Designing a minibinder against the nucleoid-associated protein SSU05_0194

The target, Streptococcus nucleoid-associated protein SSU05_0194: MMNMQNMMRQAQKLQKQMEKSQAELAATQFTGSSVQDLVTATFTGDKKLVSIDFKADVVDADDLETLQEMTIQAVNAALTKVDEATQKKLGAFAGKLPF

The starting design, a 75-residue minibinder: NSSSSSSSPSFDTLRNAIRKLIRIFQRYIRRRRDEEEDEEEEEEEEEELEEEIEEVIRKVLKPFARALRRARKAQ

Structure prediction before any mutation:
């Protein structure tokens, strides 16, 4: 027989834990880099771009294609880290579900 | 009836499922508190509650867990 107030309290506790985990993720920064660290991109866990850093060696007006490729590489590397951290936190909550 | 998201697993999906469960519990508690009920009515409400909870599990939480498992395998 269910204890409804206890079950509601447990669901509210899970809600607070989830909100805390989401806030922690959003406050965490994730850095991705291109090969040779020519470009480095930093995102928050809620996928807000915080910064991009360029080494002088990648800045060449005669070779914009390399700059574009290295920037894409750094951005995608950072976003992959965000996705992995998100899946890890969600996985922790999935293990608490009764199925 | 129009909230349908077939996107990858997210905190939004989990948050919405938990909010729905809390609303179900709150409605049940208020009904018990505001109405005089006999044993038969209490049993019927508990069965309705179990069905509503099971529907959230089946329609939202199980697909969420499956999508999360798929996303983690792709990593």
């Amino acid at each position: 027989m269910m204890n409804m107030q206890n079950m509601m309290r447990q669901a509210q506790k899970l809600q607070k834990q989830m909100e805390k985990s989401q806030a922690e993720l959003a406050a965490t920064q994730f850095t991705g880099s291109s090969v040779q660290d020519l470009v480095t991109a930093t995102f928050t866990g809620d996928k807000k771009l915080v910064s991009i850093d360029f080494k002088a060696d990648v800045v060449d007006a005669d070779d914009l294609e390399t700059l574009q490729e290295m920037t894409i590489q750094a951005v995608n590397a950072a976003l992959t880290k965000v996705d992995e951290a998100t899946q890890k936190k969600l996985g922790a909550f999935a293990g608490k579900l009764p199925f | 009836n129009s909230s349908s998201s077939s996107s990858s697993p997210s905190f939004d999906t989990l948050r919405n499922a938990i909010r729905k469960l809390i609303r179900i519990f709150q409605r049940y508690i208020r009904r018990r508190r505001d109405e005089e009920e006999d044993e038969e009515e209490e049993e019927e409400e508990e069965e309705e509650l179990e069905e509503e909870i099971e529907e959230v599990i089946r329609k939202v939480l199980k697909p969420f867990a499956r999508a999360l498992r798929r996303a983690r395998k792709a990593q």

The site draws on both ends of the target: a methionine-rich helical stretch from M4 to L25, another helical stretch from E84 to F93, and loop residues including M2, L97 and F99. The binder's first helix lies mainly along the N-terminal stretch, while its second reaches target M2 and the C-terminal region.

All structures here are predicted, and every effect on binding is a computed judgment of the modelled interface, not a measurement. Each step mutates the template, meaning the highest-ranking design up to that point. Mutations always refer to the binder.

Step 1. I22→E with E46→F ranks far lower. In the template, binder I22 rests against target A11, Q12 and Q15, while binder E46 makes no consistent contact. The variant cannot be placed reliably on the target. Putting a charge against small, uncharged A11 is a plausible cause, but the two mutations are not separated.

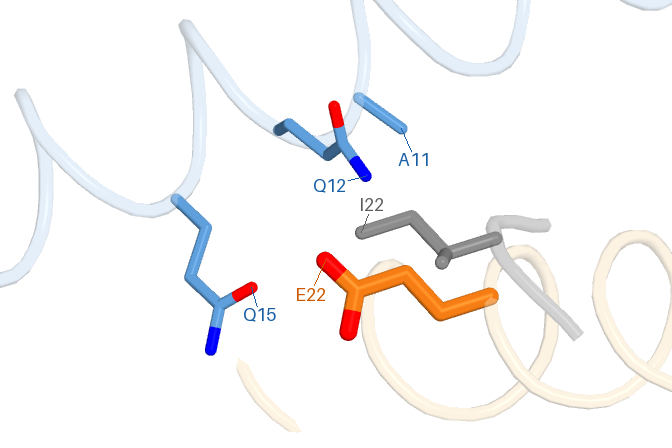
I22→E beside target A11, Q12 and Q15, with the old side chain in gray, the new one in orange and target residues in blue. Each close-up shows one of several predicted models, with close polar atoms joined by dashes; the text goes by what most predictions agree on, which may be fewer bonds.

Step 2. F11→S, I18→T and Y28→M together are predicted to be strongly deleterious. Binder F11 normally bridges the target's two helical stretches, touching M18, Q22, T86 and L90. Binder I18 meets target L14, Q15 and M18, and binder Y28 meets target M4. No dependable binding mode remains, probably because small polar serine and threonine supply too little hydrophobic surface.

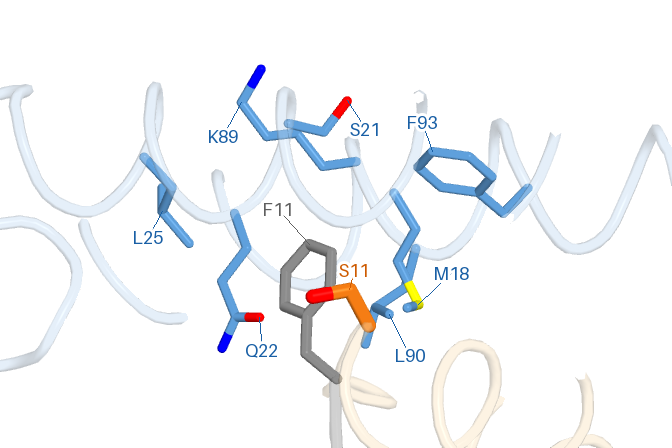
F11→S near target M18, Q22, L90 and F93, with the variant superimposed on the template's pose.

Step 3. F25→L ranks lower. The leucine, in the binder's first helix, keeps the ring's partners, target M4, M7 and M8. Elsewhere, binder I22 gains target M8, and binder L68 trades target Q87 for A94. Leucine may cover the methionines less fully in this template, though the contacts alone do not explain the drop.

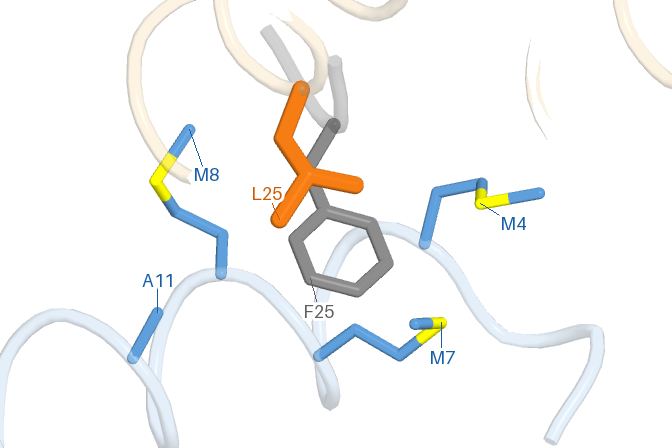
F25→L with target M4, M7, M8 and A11.

Step 4. With L14→F and A71→S, the design is expected to be a much weaker binder. Binder L14 sits against target M18 and F93, whereas binder A71 only grazes target Q87. The variant's placement is uncertain. Crowding by the larger ring seems likelier than a large effect from the peripheral serine, but neither is tested alone.

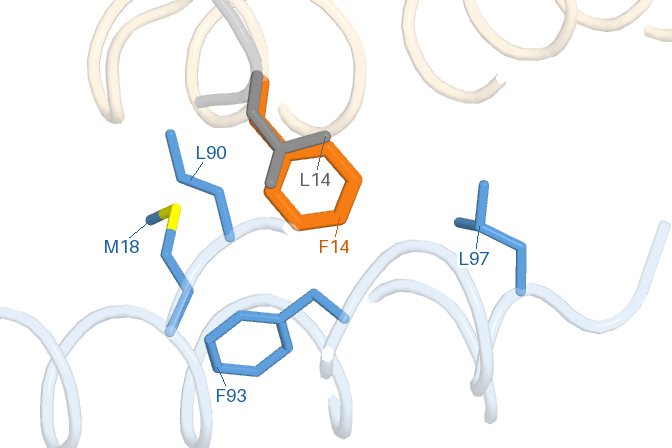
L14→F among target M18, L90, F93 and L97.

Step 5. The combination P9→M, L61→F and A71→F is predicted to be harmful. Binder position 9, in a loop, exchanges a glancing contact with target L90 for a backbone hydrogen bond to Q87. Binder F61 keeps target F99 and adds L97, and binder F71 settles against target Q87, which binder L68 loses. These mostly added contacts do not account for the decline, a reminder that touching more need not mean fitting better.

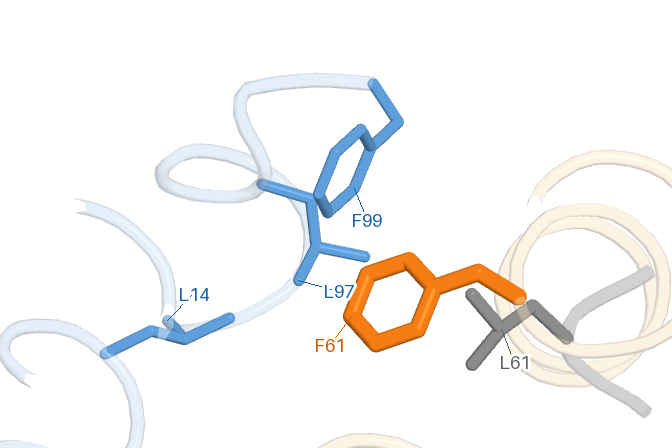
L61→F next to target L14, L97 and F99.

Step 6. F25→M, Y28→V and L61→F give a design predicted to bind more weakly. Binder M25 retains target M4, M7 and M8, binder V28 retains M4, and binder F61 again reaches both L97 and F99. However, binder L49 loses target M4. Shrinking two aromatic residues may loosen the packing around that methionine, although the shared F61 could contribute here and in step 5.

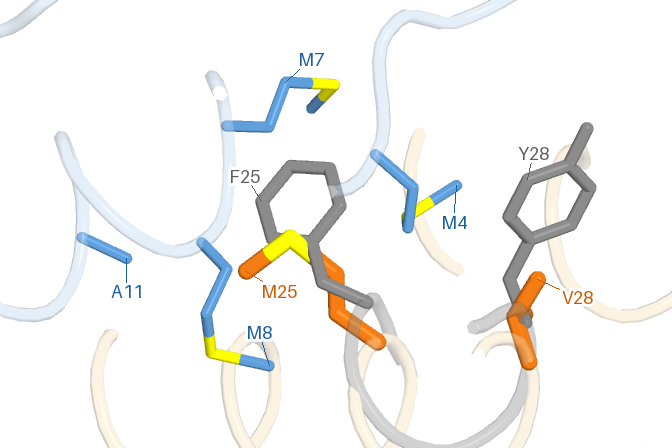
F25→M and Y28→V facing target M4, M7, M8 and A11.

Step 7. P9→K, I29→T and L49→M rank much lower, and the modelled complex becomes unreliable. In the template, binder I29 touches target Q5 and M8, binder L49 touches M4, and binder P9 merely brushes L90. A more polar threonine and a more flexible methionine could both weaken the hold on the target's N-terminal stretch, but the lysine cannot be excluded.

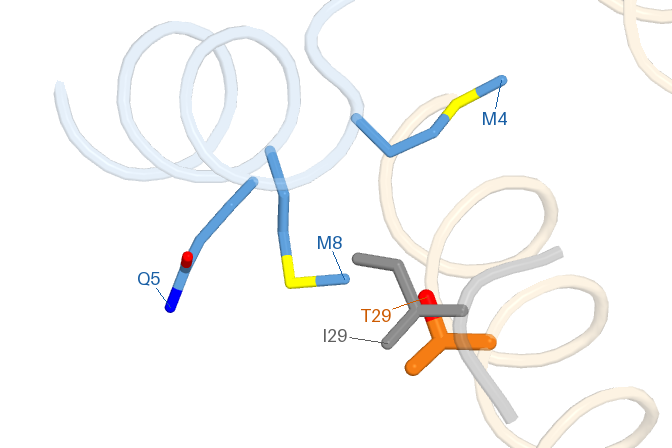
I29→T near target M4, Q5 and M8.

Step 8. F11→K, R15→A and F25→L are predicted to be very harmful, with no trustworthy pose resulting. Lysine puts a charge where the binder's ring lay against target M18 and L90. Alanine can reproduce neither binder R15's hydrogen bond to target Q22 nor its reach to M18. Since F25→L alone cost less in step 3, the other two mutations probably deepen the loss.

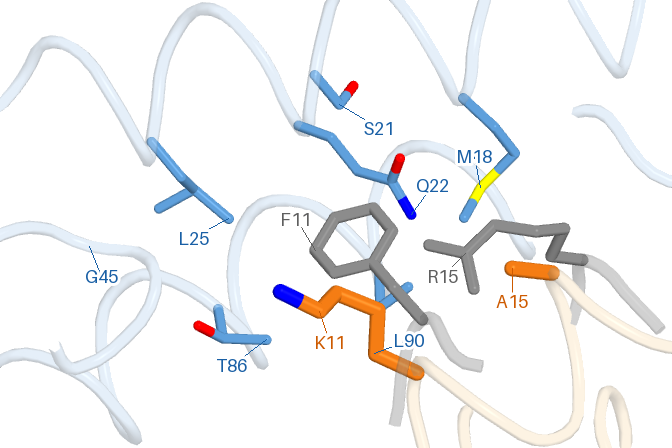
F11→K and R15→A around target M18, S21, Q22, T86 and L90.

Step 9. S7→A with K62→E is predicted to be neutral, and the template is unchanged. Binder position 7 makes no lasting contact as either residue. Binder K62 lay against target F99, which the glutamate only skims. Even a charge reversal has little net effect, suggesting that this contact matters little.

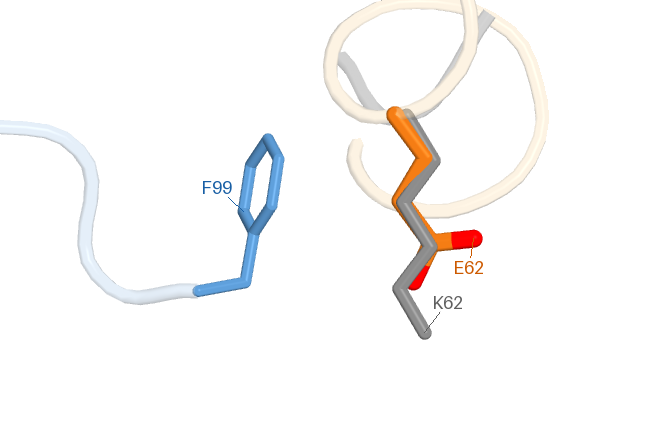
K62→E beside target F99.

Step 10. L14→M paired with F25→Y is expected to make a weaker binder. Binder M14 keeps target M18 and F93 and extends to L97. Binder Y25 keeps target M4 and M8 but exchanges M7 for polar Q5. Meanwhile, binder F11, R15 and I18 all lose target M18. That loosening around a central methionine may explain the result, whichever mutation causes it.

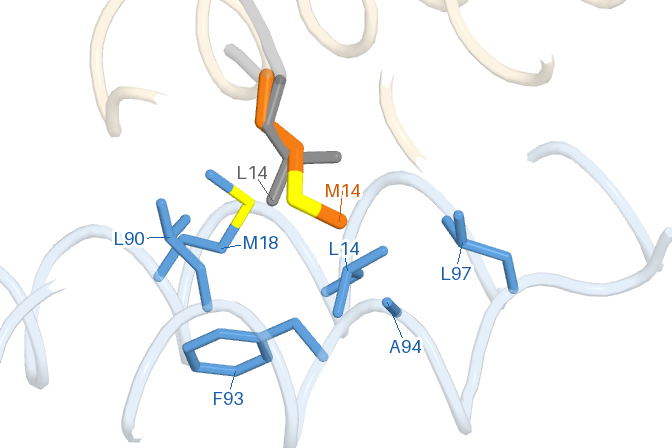
L14→M with target L14, M18, L90, F93 and L97.

Step 11. On its own, I29→F is predicted to be deleterious. The ring preserves the isoleucine's contacts with target Q5 and M8 and adds M4, while on the other helix binder L68 shifts from target Q87 to A94. The contacts offer no clear reason for the loss, but extra bulk here is not rewarded.

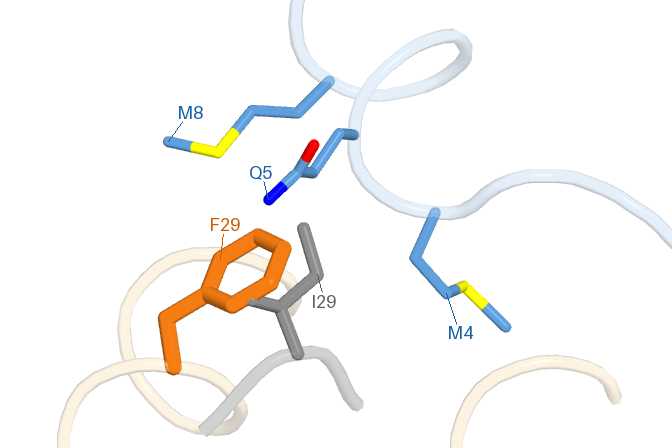
I29→F against target M4, Q5 and M8.

Step 12. The single mutation F11→M ranks far lower. Methionine keeps target Q22 and L90 and picks up K89 and F93, but gives up M18 and T86. Binder R15 also loses target M18. Hydrophobicity alone therefore seems insufficient: a broad, rigid ring probably spans the two target helices better than a flexible chain, consistent with steps 2 and 8.

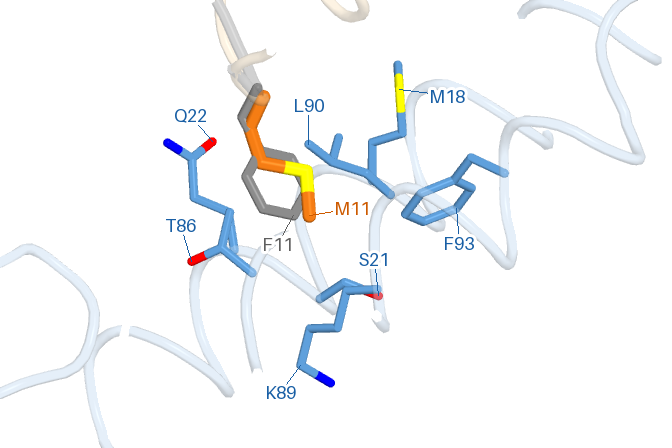
F11→M amid target M18, Q22, T86, K89, L90 and F93.

Step 13. A design carrying I22→L and Q75→R is predicted to bind more weakly. Binder L22 meets the same target residues as isoleucine, A11, Q12 and Q15. At the binder's tip, arginine keeps only marginal contact with target E84, despite their opposite charges. Either the altered branching at 22 or the looser tip could be responsible.

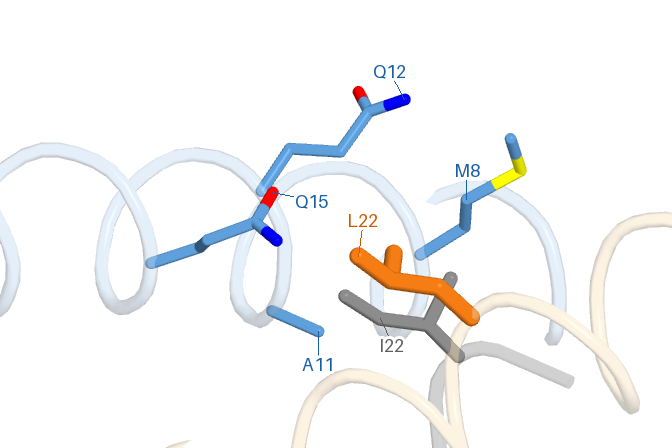
I22→L alongside target M8, A11, Q12 and Q15.

Step 14. F25→L with E50→L ranks far higher and becomes the template. Binder L25 touches target M7 and M8 but releases M4, which binder R32 now contacts, and binder I22 gains target M8. Binder position 50 still meets target M2, now offering a nonpolar partner in place of a carboxylate. Because F25→L alone ranked lower, the gain points to E50→L, either by itself or in cooperation with the smaller residue at 25.

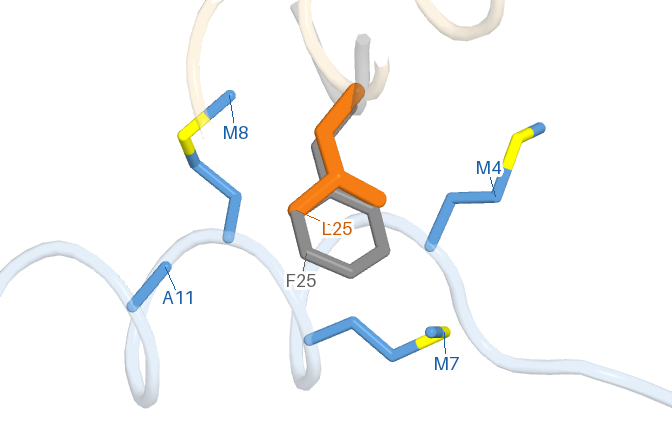
F25→L in the double mutant, with target M4, M7, M8 and A11.

Step 15. R72→L is predicted to be beneficial and joins the template. In the binder's second helix, the arginine lay against target Q87 and G91. Leucine keeps Q87 and meets K88 instead of G91, and binder Q75 gains a hydrogen bond to the backbone of target E84. A likely reading is that leucine suits the lysine's aliphatic stem and removes a like charge from its vicinity.

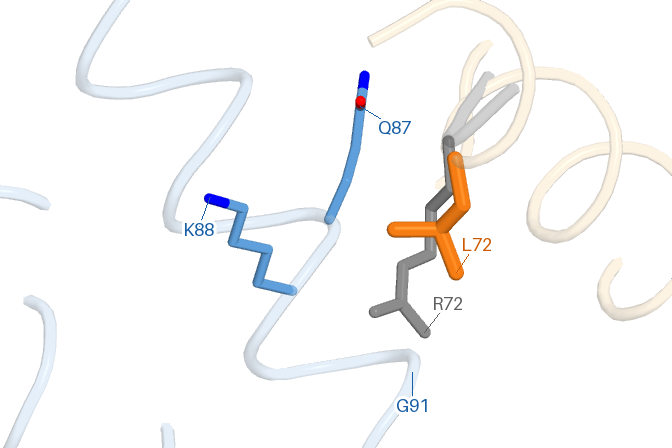
R72→L near target Q87, K88 and G91.

Step 16. S10→N and F64→L together are expected to yield a far weaker binder. Binder position 10 only brushes target L90 before and after, but position 64 loses its hold on L90. Binder L68 also loses target G91, and binder Q75 loses its hydrogen bond to E84. Leucine may be too short to support this end of the second helix, though the asparagine's share is unknown. Neither mutation is kept.

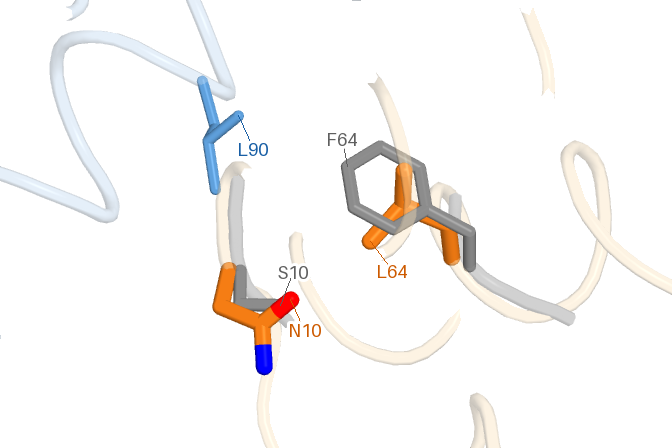
S10→N and F64→L by target L90.

Step 17. F11→Y, I57→R and L68→I are jointly predicted to be helpful, and all are kept. Binder Y11 preserves the ring's contacts with target M18, S21, Q22, T86 and L90, drops L25 and K89, and adds a hydrogen bond to S21. Binder R57 replaces a nonpolar contact with a hydrogen bond to the backbone of target F99, the chain's last residue. Binder I68 keeps target L90 and trades Q87 and G91 for A94. Nearby, binder I53 takes up target F99, L61 moves from F99 to L97, and A65 gains A94. The new hydrogen bonds plausibly help, but no single mutation can be credited.

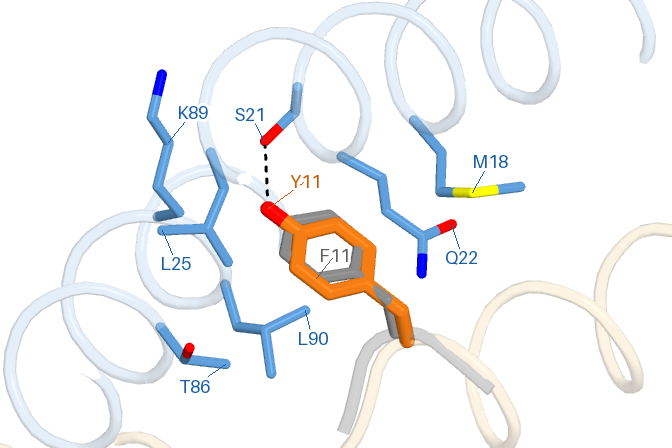
F11→Y with target M18, S21, Q22, T86 and L90.

The best design is that of step 17, carrying F11→Y, F25→L, E50→L, I57→R, L68→I and R72→L. It ranks far higher than the start, and its interface is predicted with confidence.

Its sequence: NSSSSSSSPSYDTLRNAIRKLIRILQRYIRRRRDEEEDEEEEEEEEEELLEEIEEVRRKVLKPFARAIRRALKAQ

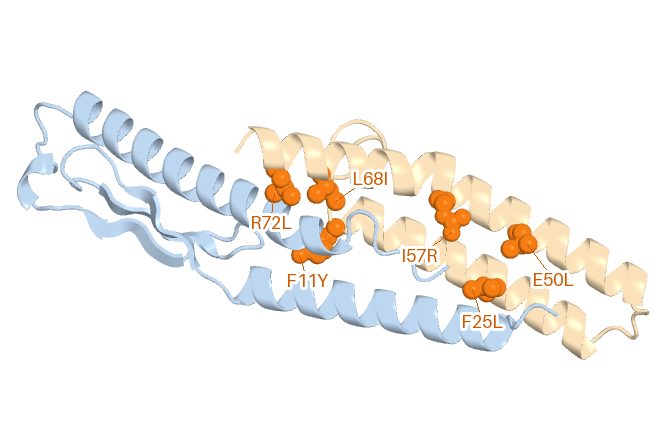
The whole final complex, with the target in pale blue, the binder in pale orange and side chains that differ from the start as orange spheres.

For this target, the predictions favor a largely hydrophobic face with hydrogen bonds at its edges. Binder position 11 needs an aromatic ring spanning target M18 and L90, with tyrosine also reaching S21. Along the first helix, the preferred design has aliphatic L14, I18, I22, L25 and I29 against the target's helical surface, and R15 bonding to target Q22. Leucine at 25 is favored only in company with L50.

On the second helix, the predictions favor leucine at binder position 50 against target M2, phenylalanine at 64 against L90, and leucine at 72 beside Q87 and K88. Binder R57 and Q75 supply hydrogen bonds to the backbones of target F99 and E84, and I68 covers L90 and A94, though these are not tested singly.

The predictions argue against removing the ring at binder position 11 or adding one at 29. With less certainty, because the mutations came in groups, they also disfavor polar residues at 18, 22 and 29, larger rings at 14, 61 and 71, and a smaller side chain at 64.